# Editing a nanobody against Migration and invasion enhancer 1

The target, from Chironomidae, possibly one domain of the protein: MESKLNEKHKVNVDIEYCGVCDFKRQCNELKTFLENSSSDADVSCTVGRRGAFEVKINNVLVHSKLQTIAFPDHQDIADNVKLCKEGKEMKSVKQQTITDCCIS

The starting nanobody: QVQLVESGGGLVQAGGSLRLSCAASGSISDYANMGWYRQAPGKQREVVATSDIYGTPYYADSVKGRFTISRDNDKNTVDLQMNNLKPEDTADYYCRAVRLDDSGTYKTYWGQGTQVTVSS

In silico complex, binder last:
Amino acid sequence: MESKLNEKHKVNVDIEYCGVCDFKRQCNELKTFLENSSSDADVSCTVGRRGAFEVKINNVLVHSKLQTIAFPDHQDIADNVKLCKEGKEMKSVKQQTITDCCIS
Amino acid sequence: QVQLVESGGGLVQAGGSLRLSCAASGSISDYANMGWYRQAPGKQREVVATSDIYGTPYYADSVKGRFTISRDNDKNTVDLQMNNLKPEDTADYYCRAVRLDDSGTYKTYWGQGTQVTVSS
Repeated sequence: MESKLNEKHKVNVDIEYCGVCDFKRQCNELKTFLENSSSDADVSCTVGRRGAFEVKINNVLVHSKLQTIAFPDHQDIADNVKLCKEGKEMKSVKQQTITDCCIS
Repeated sequence: QVQLVESGGGLVQAGGSLRLSCAASGSISDYANMGWYRQAPGKQREVVATSDIYGTPYYADSVKGRFTISRDNDKNTVDLQMNNLKPEDTADYYCRAVRLDDSGTYKTYWGQGTQVTVSS
């Protein structure tokens, strides 16, 4: 059994985002959401590939804008952080609807 | 039913090099993360290097500049080139792979390990 129900670890959320696409704001929004949802995770935002918004939780890629063209559902990311802290297996992350995209 | 097979371990003198390979059943492009971990006797297993589906690496601070992770599509392996080896690199080295299954769950798989011993 790979999962350990009693093991608690720090959770790292590493987000690669497209700097020229102005996705730093989206990264900061997710970071703030995670901080406000009582998630005890270390969240980092790093400039990377064009078109990217790639979310890794403990080095596992759980969302790819390069593949999906969408931003990730924030609650699903927070839920996966909780699962990782509890030593449980993560679940797929839903995509945000594009109709909520602002004009900026 | 993922099968991971490590190879390339052995005995090497300090300053030497080794190349570890991890062969996976199916295509290595199907894994969300593949990487190498190590465990020295009496210590906790620790990450050494990982590679995502795009080939983007992560390295632990203790191995940056000395170790290189790469995907070898011709051999269908994820390889770890270890240069300038030190006695503190002595450990069992394990391949780890993560794949999203059909139920929407990320499943983790481990190989059986390969021993690396670095003598002074």

The site spans the target's strand residues Lys56 and Val60 to Val62, helical Gln67, and loop residues including Asn59 and Glu89 to Ser92. Numbering is sequential along each chain and follows no antibody scheme. Every structure and effect on binding here comes from computation, not experiment.

## Y54S and K107R

The binder's Tyr54 (CDR2) lies against target Leu61 and hydrogen-bonds to Gln67; its Lys107 (CDR3) forms a salt bridge with target Glu89. Which binds more strongly, this candidate or the starting design?

The starting design is predicted to, by far. No reliable binding arrangement emerges, so the contacts cannot show which edit is responsible.

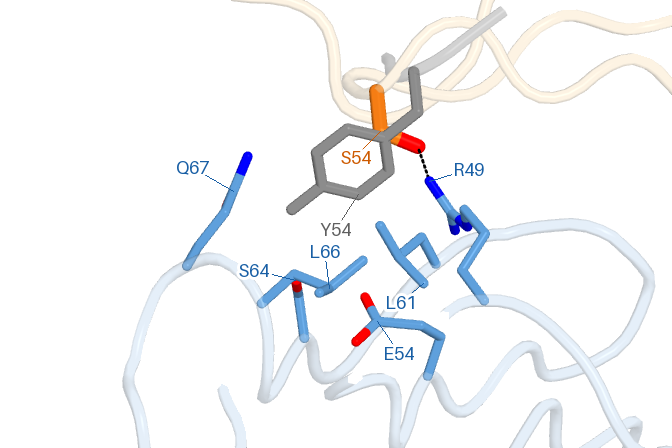
Y54S, with the old side chain gray, the new one orange and target residues, including Leu61 and Gln67, blue. These views use one predicted model apiece and draw its polar contacts as dashes; only those that persist from model to model count as bonds in the text.

## D52Q and G104A

The binder's Asp52 (CDR2) forms a salt bridge with target Lys56, and its Gly104 (CDR3) shares a backbone hydrogen bond with target Ser92. Is this candidate stronger or weaker?

Much weaker in the prediction, with no dependable placement. Losing the charge could hurt, as could losing glycine's backbone freedom.

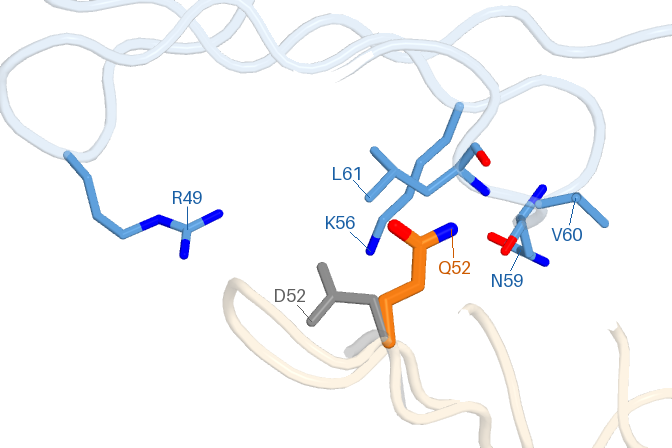
D52Q overlaid on the earlier pose, near target Lys56 and Leu61.

## L100M and Y106F

In CDR3, Leu100 touches target Ser92, while Tyr106 nestles among target Val60, Val62, Met90 and Lys91. Do these edits improve affinity?

No, predicted affinity is steady, and neither is kept. Both new residues retain the old contacts, suggesting that the tyrosine hydroxyl adds little here.

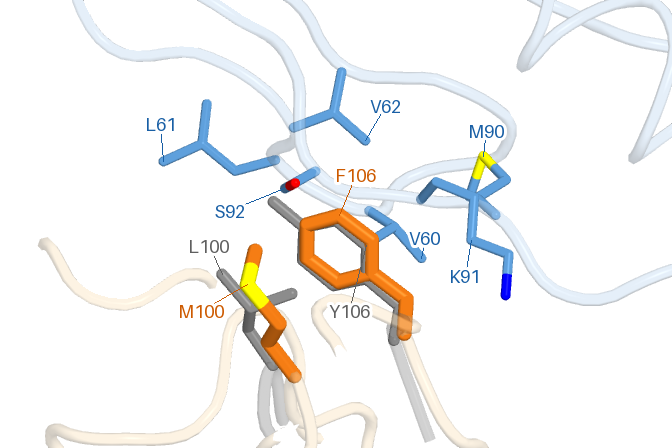
Y106F and L100M beside target Val60, Val62, Met90 and Ser92.

## T56D

Thr56 in CDR2 only grazes target Arg49 and Lys56. Which binds more strongly, this candidate or the starting design?

Neither; they look equivalent in the model, so Thr56 stays. The new aspartate sits near the target's similarly charged Glu16, at no apparent net cost.

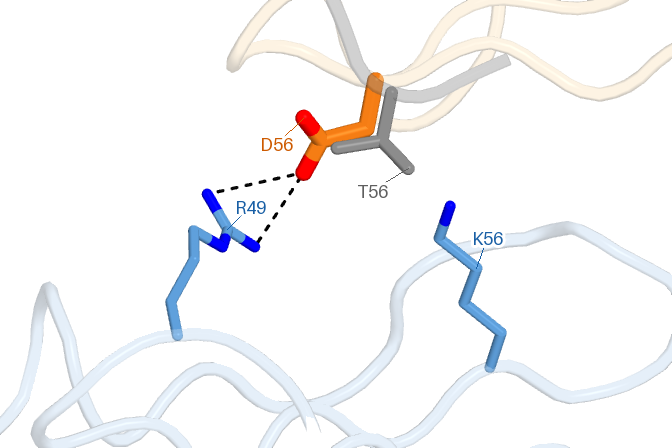
T56D near target Arg49 and Lys56.

## Y54T and Y106F

The binder's Tyr54 contacts target Leu61 and Gln67, and its Tyr106 covers the hydrophobic patch around target Val62 and Met90. Is this candidate stronger or weaker?

Stronger, as computed, and both edits carry forward. Thr54 still touches target Gln67 and adds a backbone hydrogen bond with Arg49; Phe106 keeps its contacts except target Val60. Since Y106F appears in an earlier neutral pair, the new bond is a plausible explanation, though neither edit is tested alone.

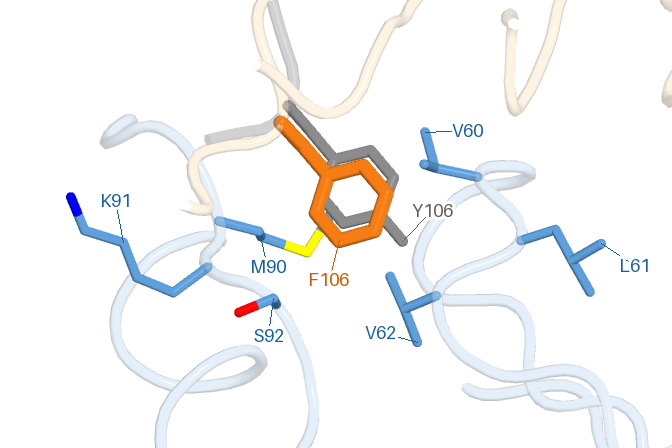
Y106F beside target Val62, Met90 and Lys91.

## F106V

The binder's Phe106 rests on target Val62, Met90 and Lys91 and pairs with Met90's backbone. Does valine improve affinity?

No, predicted affinity drops sharply, and the binder's placement becomes uncertain. Valine is hydrophobic but probably too short to cover the surface that a ring reaches.

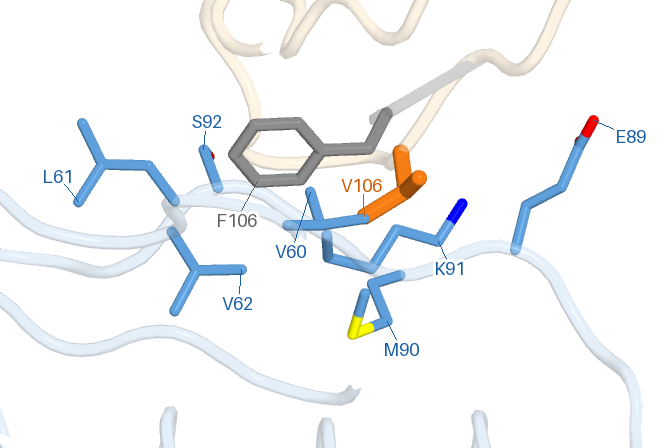
F106V overlaid on the earlier pose, near target Val62, Met90 and Lys91.

## N33L and T56D

Asn33 in CDR1 hydrogen-bonds to the backbone of target Asn59, while binder Thr56 has no lasting contact. Which binds more strongly, this candidate or the best design so far?

The candidate appears stronger in the model, and both edits are kept. Leu33 lies against target Asn59 and Val60. Asp56, though near target Glu16, now touches Arg49 and forms a salt bridge with Lys56. T56D alone is neutral earlier but lacks that bridge, so hydrophobic packing and charge pairing may both contribute.

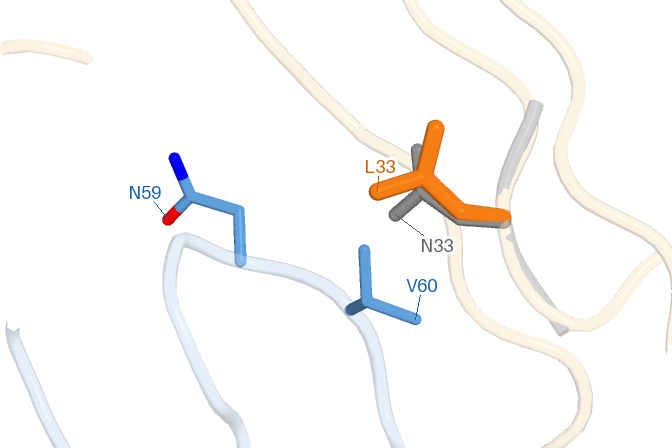
N33L beside target Asn59 and Val60.

## A32Y and F106Y

Ala32 in CDR1 brushes target Leu61, and binder Phe106 sits on target Val62, Met90 and Lys91. Is this candidate stronger or weaker?

Far weaker by prediction, with no trustworthy arrangement. Earlier designs accommodate Tyr106, so crowding at binder position 32 is the likelier cause, though it is not isolated.

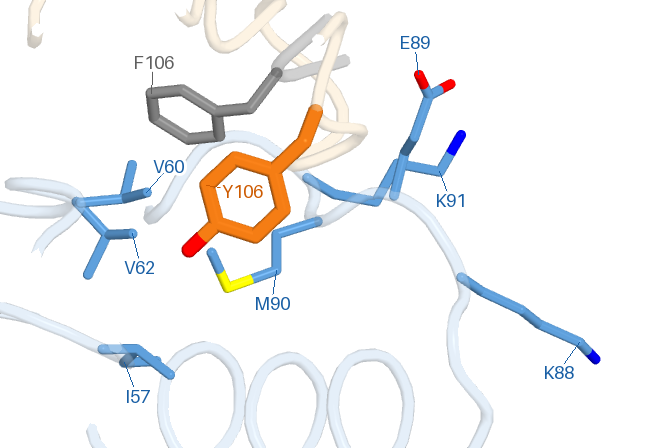
F106Y overlaid on the earlier pose, near target Val60, Val62 and Met90.

## D52N

The binder's Asp52 pairs with target Lys56 and touches Leu61. Does its uncharged counterpart improve affinity?

No, computed affinity drops. The salt bridge disappears and the binder shifts: Asn52 hydrogen-bonds to target Asn59, while binder Thr54 loses a hydrogen bond to target Arg49. Because asparagine resembles aspartate in size, the charge probably helps hold CDR2 in place.

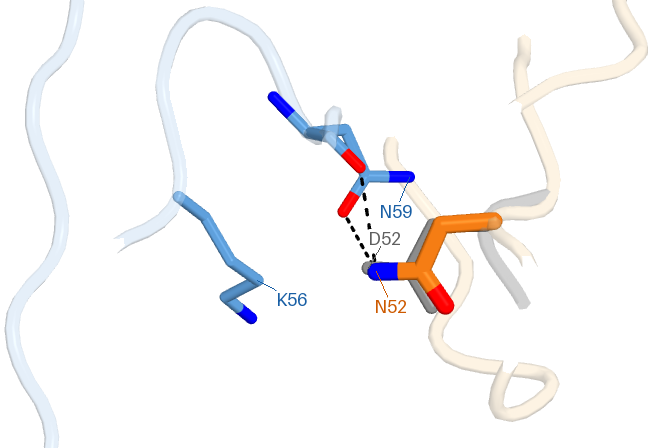
D52N near target Lys56 and Asn59, with the old binder overlaid on the new pose.

## L33F and G104Y

The binder's Leu33 touches target Asn59 and Val60, and its Gly104 pairs with the backbone of target Ser92. Which binds more strongly, this candidate or the best design so far?

The best design so far, by a wide predicted margin. The candidate cannot be placed reliably. Either ring might crowd the interface, and replacing glycine might strain CDR3.

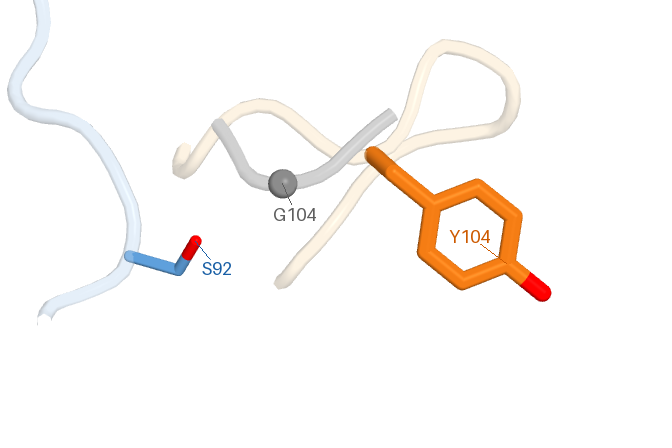
G104Y overlaid on the earlier pose, beside target Ser92.

## L100Q and K107N

The binder's Leu100 leans on target Ser92, and its Lys107 pairs with target Glu89. Is this candidate stronger or weaker?

It is predicted to be much weaker, with no settled position. Asparagine cannot supply the salt bridge, and glutamine is more polar than leucine; either could matter.

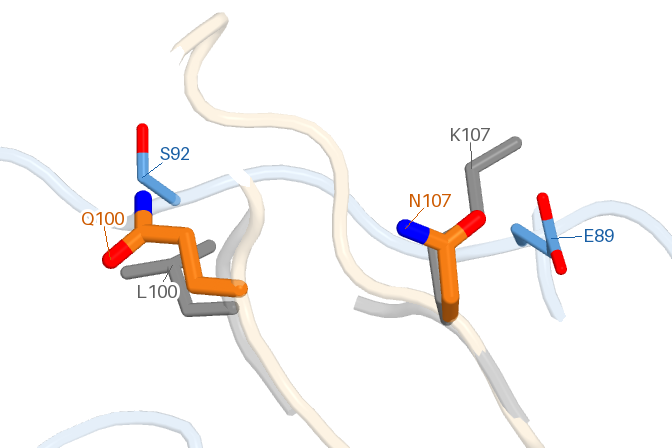
L100Q and K107N overlaid on the earlier pose, near target Glu89 and Ser92.

## T105A and F106V

Thr105 in CDR3 touches target Glu89 and hydrogen-bonds to Lys91; neighbouring Phe106 covers target Val62 and Met90. Do smaller side chains improve affinity?

No, modelled affinity falls steeply, and no convincing complex forms. F106V alone causes a large drop, so the effect of T105A remains unknown.

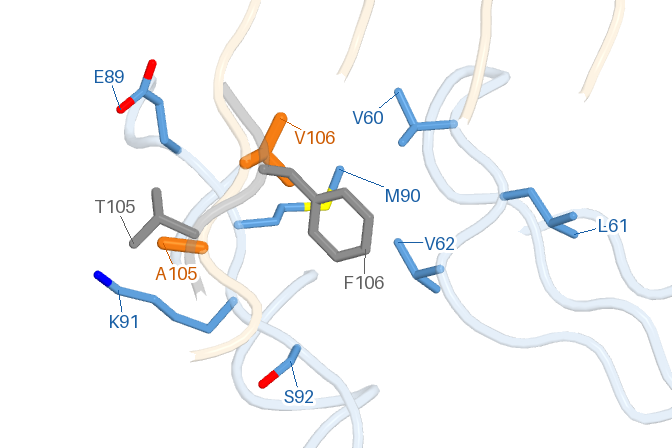
F106V and T105A overlaid on the earlier pose, near target Val62, Glu89, Met90 and Lys91.

## D52V and D56Q

The binder's Asp52 and Asp56 both form salt bridges with target Lys56. Which binds more strongly, this candidate or the best design so far?

The prediction heavily favors the best design so far. The candidate's placement is unresolved, plausibly because that lysine loses both acidic partners.

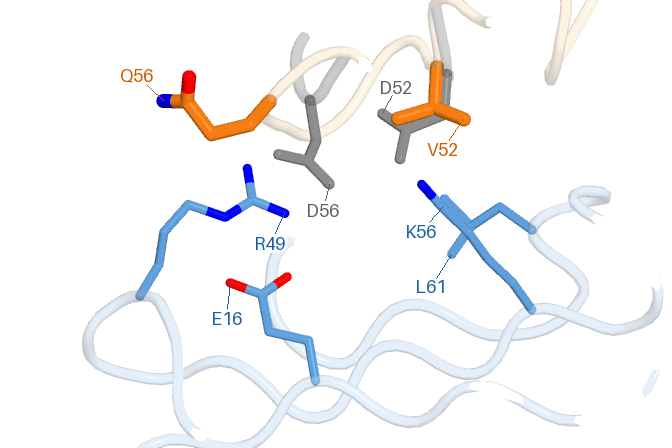
D52V and D56Q overlaid on the earlier pose, near target Glu16, Arg49 and Lys56.

## D102S

Asp102 in CDR3 makes no persistent contact with the target. Is the serine candidate stronger or weaker?

Stronger, according to the model, and the edit is kept. Ser102 has no regular partner either, and binder Asp56 stops touching target Arg49. The contacts do not explain the gain.

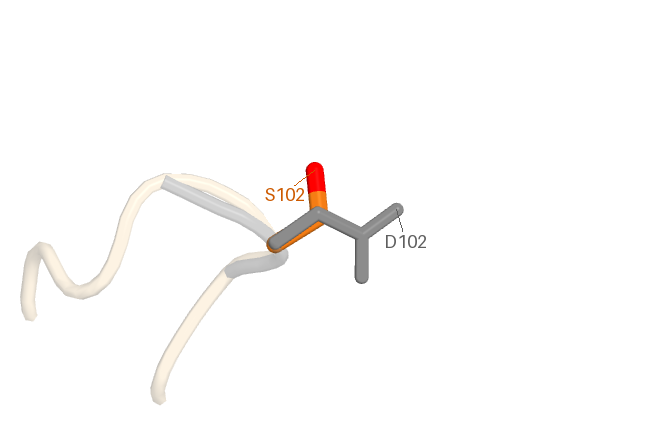
D102S, with no target residue close enough to draw.

## D52N and F106Y

The binder's Asp52 still pairs with target Lys56, and its Phe106 rests on target Val62, Met90 and Lys91. Do these edits improve affinity?

No, expected affinity drops greatly, with no reliable arrangement. D52N is unfavorable alone, and the added hydroxyl may compound the loss, although the background also differs.

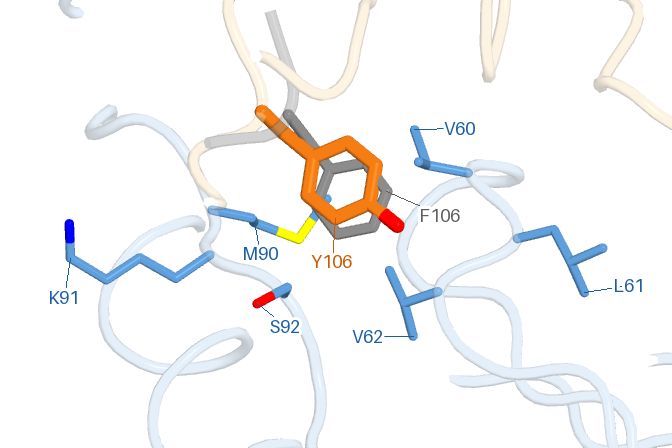
F106Y beside target Val62, Met90 and Lys91.

## A32Q

The binder's Ala32 now shares a backbone hydrogen bond with target Leu61. Which binds more strongly, this candidate or the best design so far?

The best design so far is predicted to bind far more strongly. Gln32 loses that bond and only skims target Val60 and Leu61. Binder Phe106 regains target Val60, but in CDR2, Asp52 loses target Leu61 and Thr54 loses its bonds to target Arg49. A larger side chain probably prevents close approach, which also fits the A32Y result.

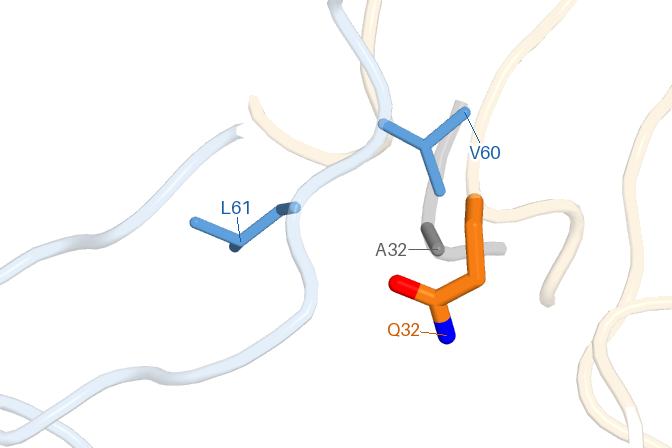
A32Q beside target Val60 and Leu61.

## What this target wants from a binder

The best design overall carries N33L, Y54T, T56D, D102S and Y106F. Its interface is modelled with confidence, and it is predicted to bind far better than the start.

Its sequence: QVQLVESGGGLVQAGGSLRLSCAASGSISDYALMGWYRQAPGKQREVVATSDITGDPYYADSVKGRFTISRDNDKNTVDLQMNNLKPEDTADYYCRAVRLDSSGTFKTYWGQGTQVTVSS

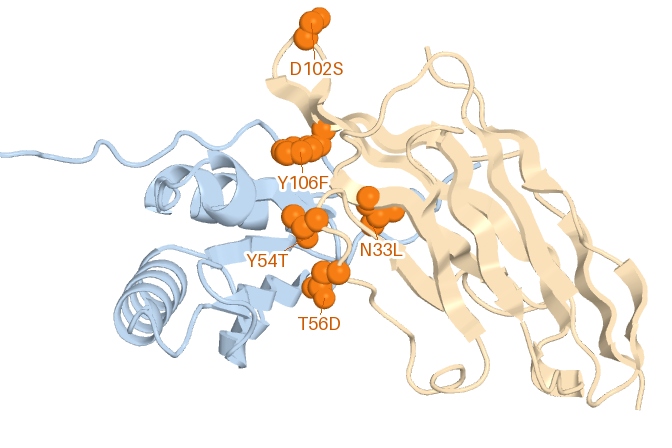
The final complex, with the target pale blue, the binder pale orange and the changed side chains as orange spheres.

In CDR1, the predictions favor a small Ala32, whose backbone meets target Leu61, and an aliphatic Leu33 against target Val60. In CDR2, they favor acidic Asp52 and, less certainly, Asp56 facing target Lys56, with polar Thr54 bonding to target Arg49. Support for Leu33, Thr54 and Asp56 comes from paired edits.

In CDR3, they favor an aromatic ring at 106 over target Val62 and Met90, and serine over aspartate at 102. Gly104 and Leu100 beside target Ser92, Thr105 beside Lys91 and positive Lys107 beside Glu89 seem worth keeping, though none is tested alone.

Above all, the predictions argue against enlarging binder position 32, neutralizing position 52 or trading the ring at 106 for a short side chain.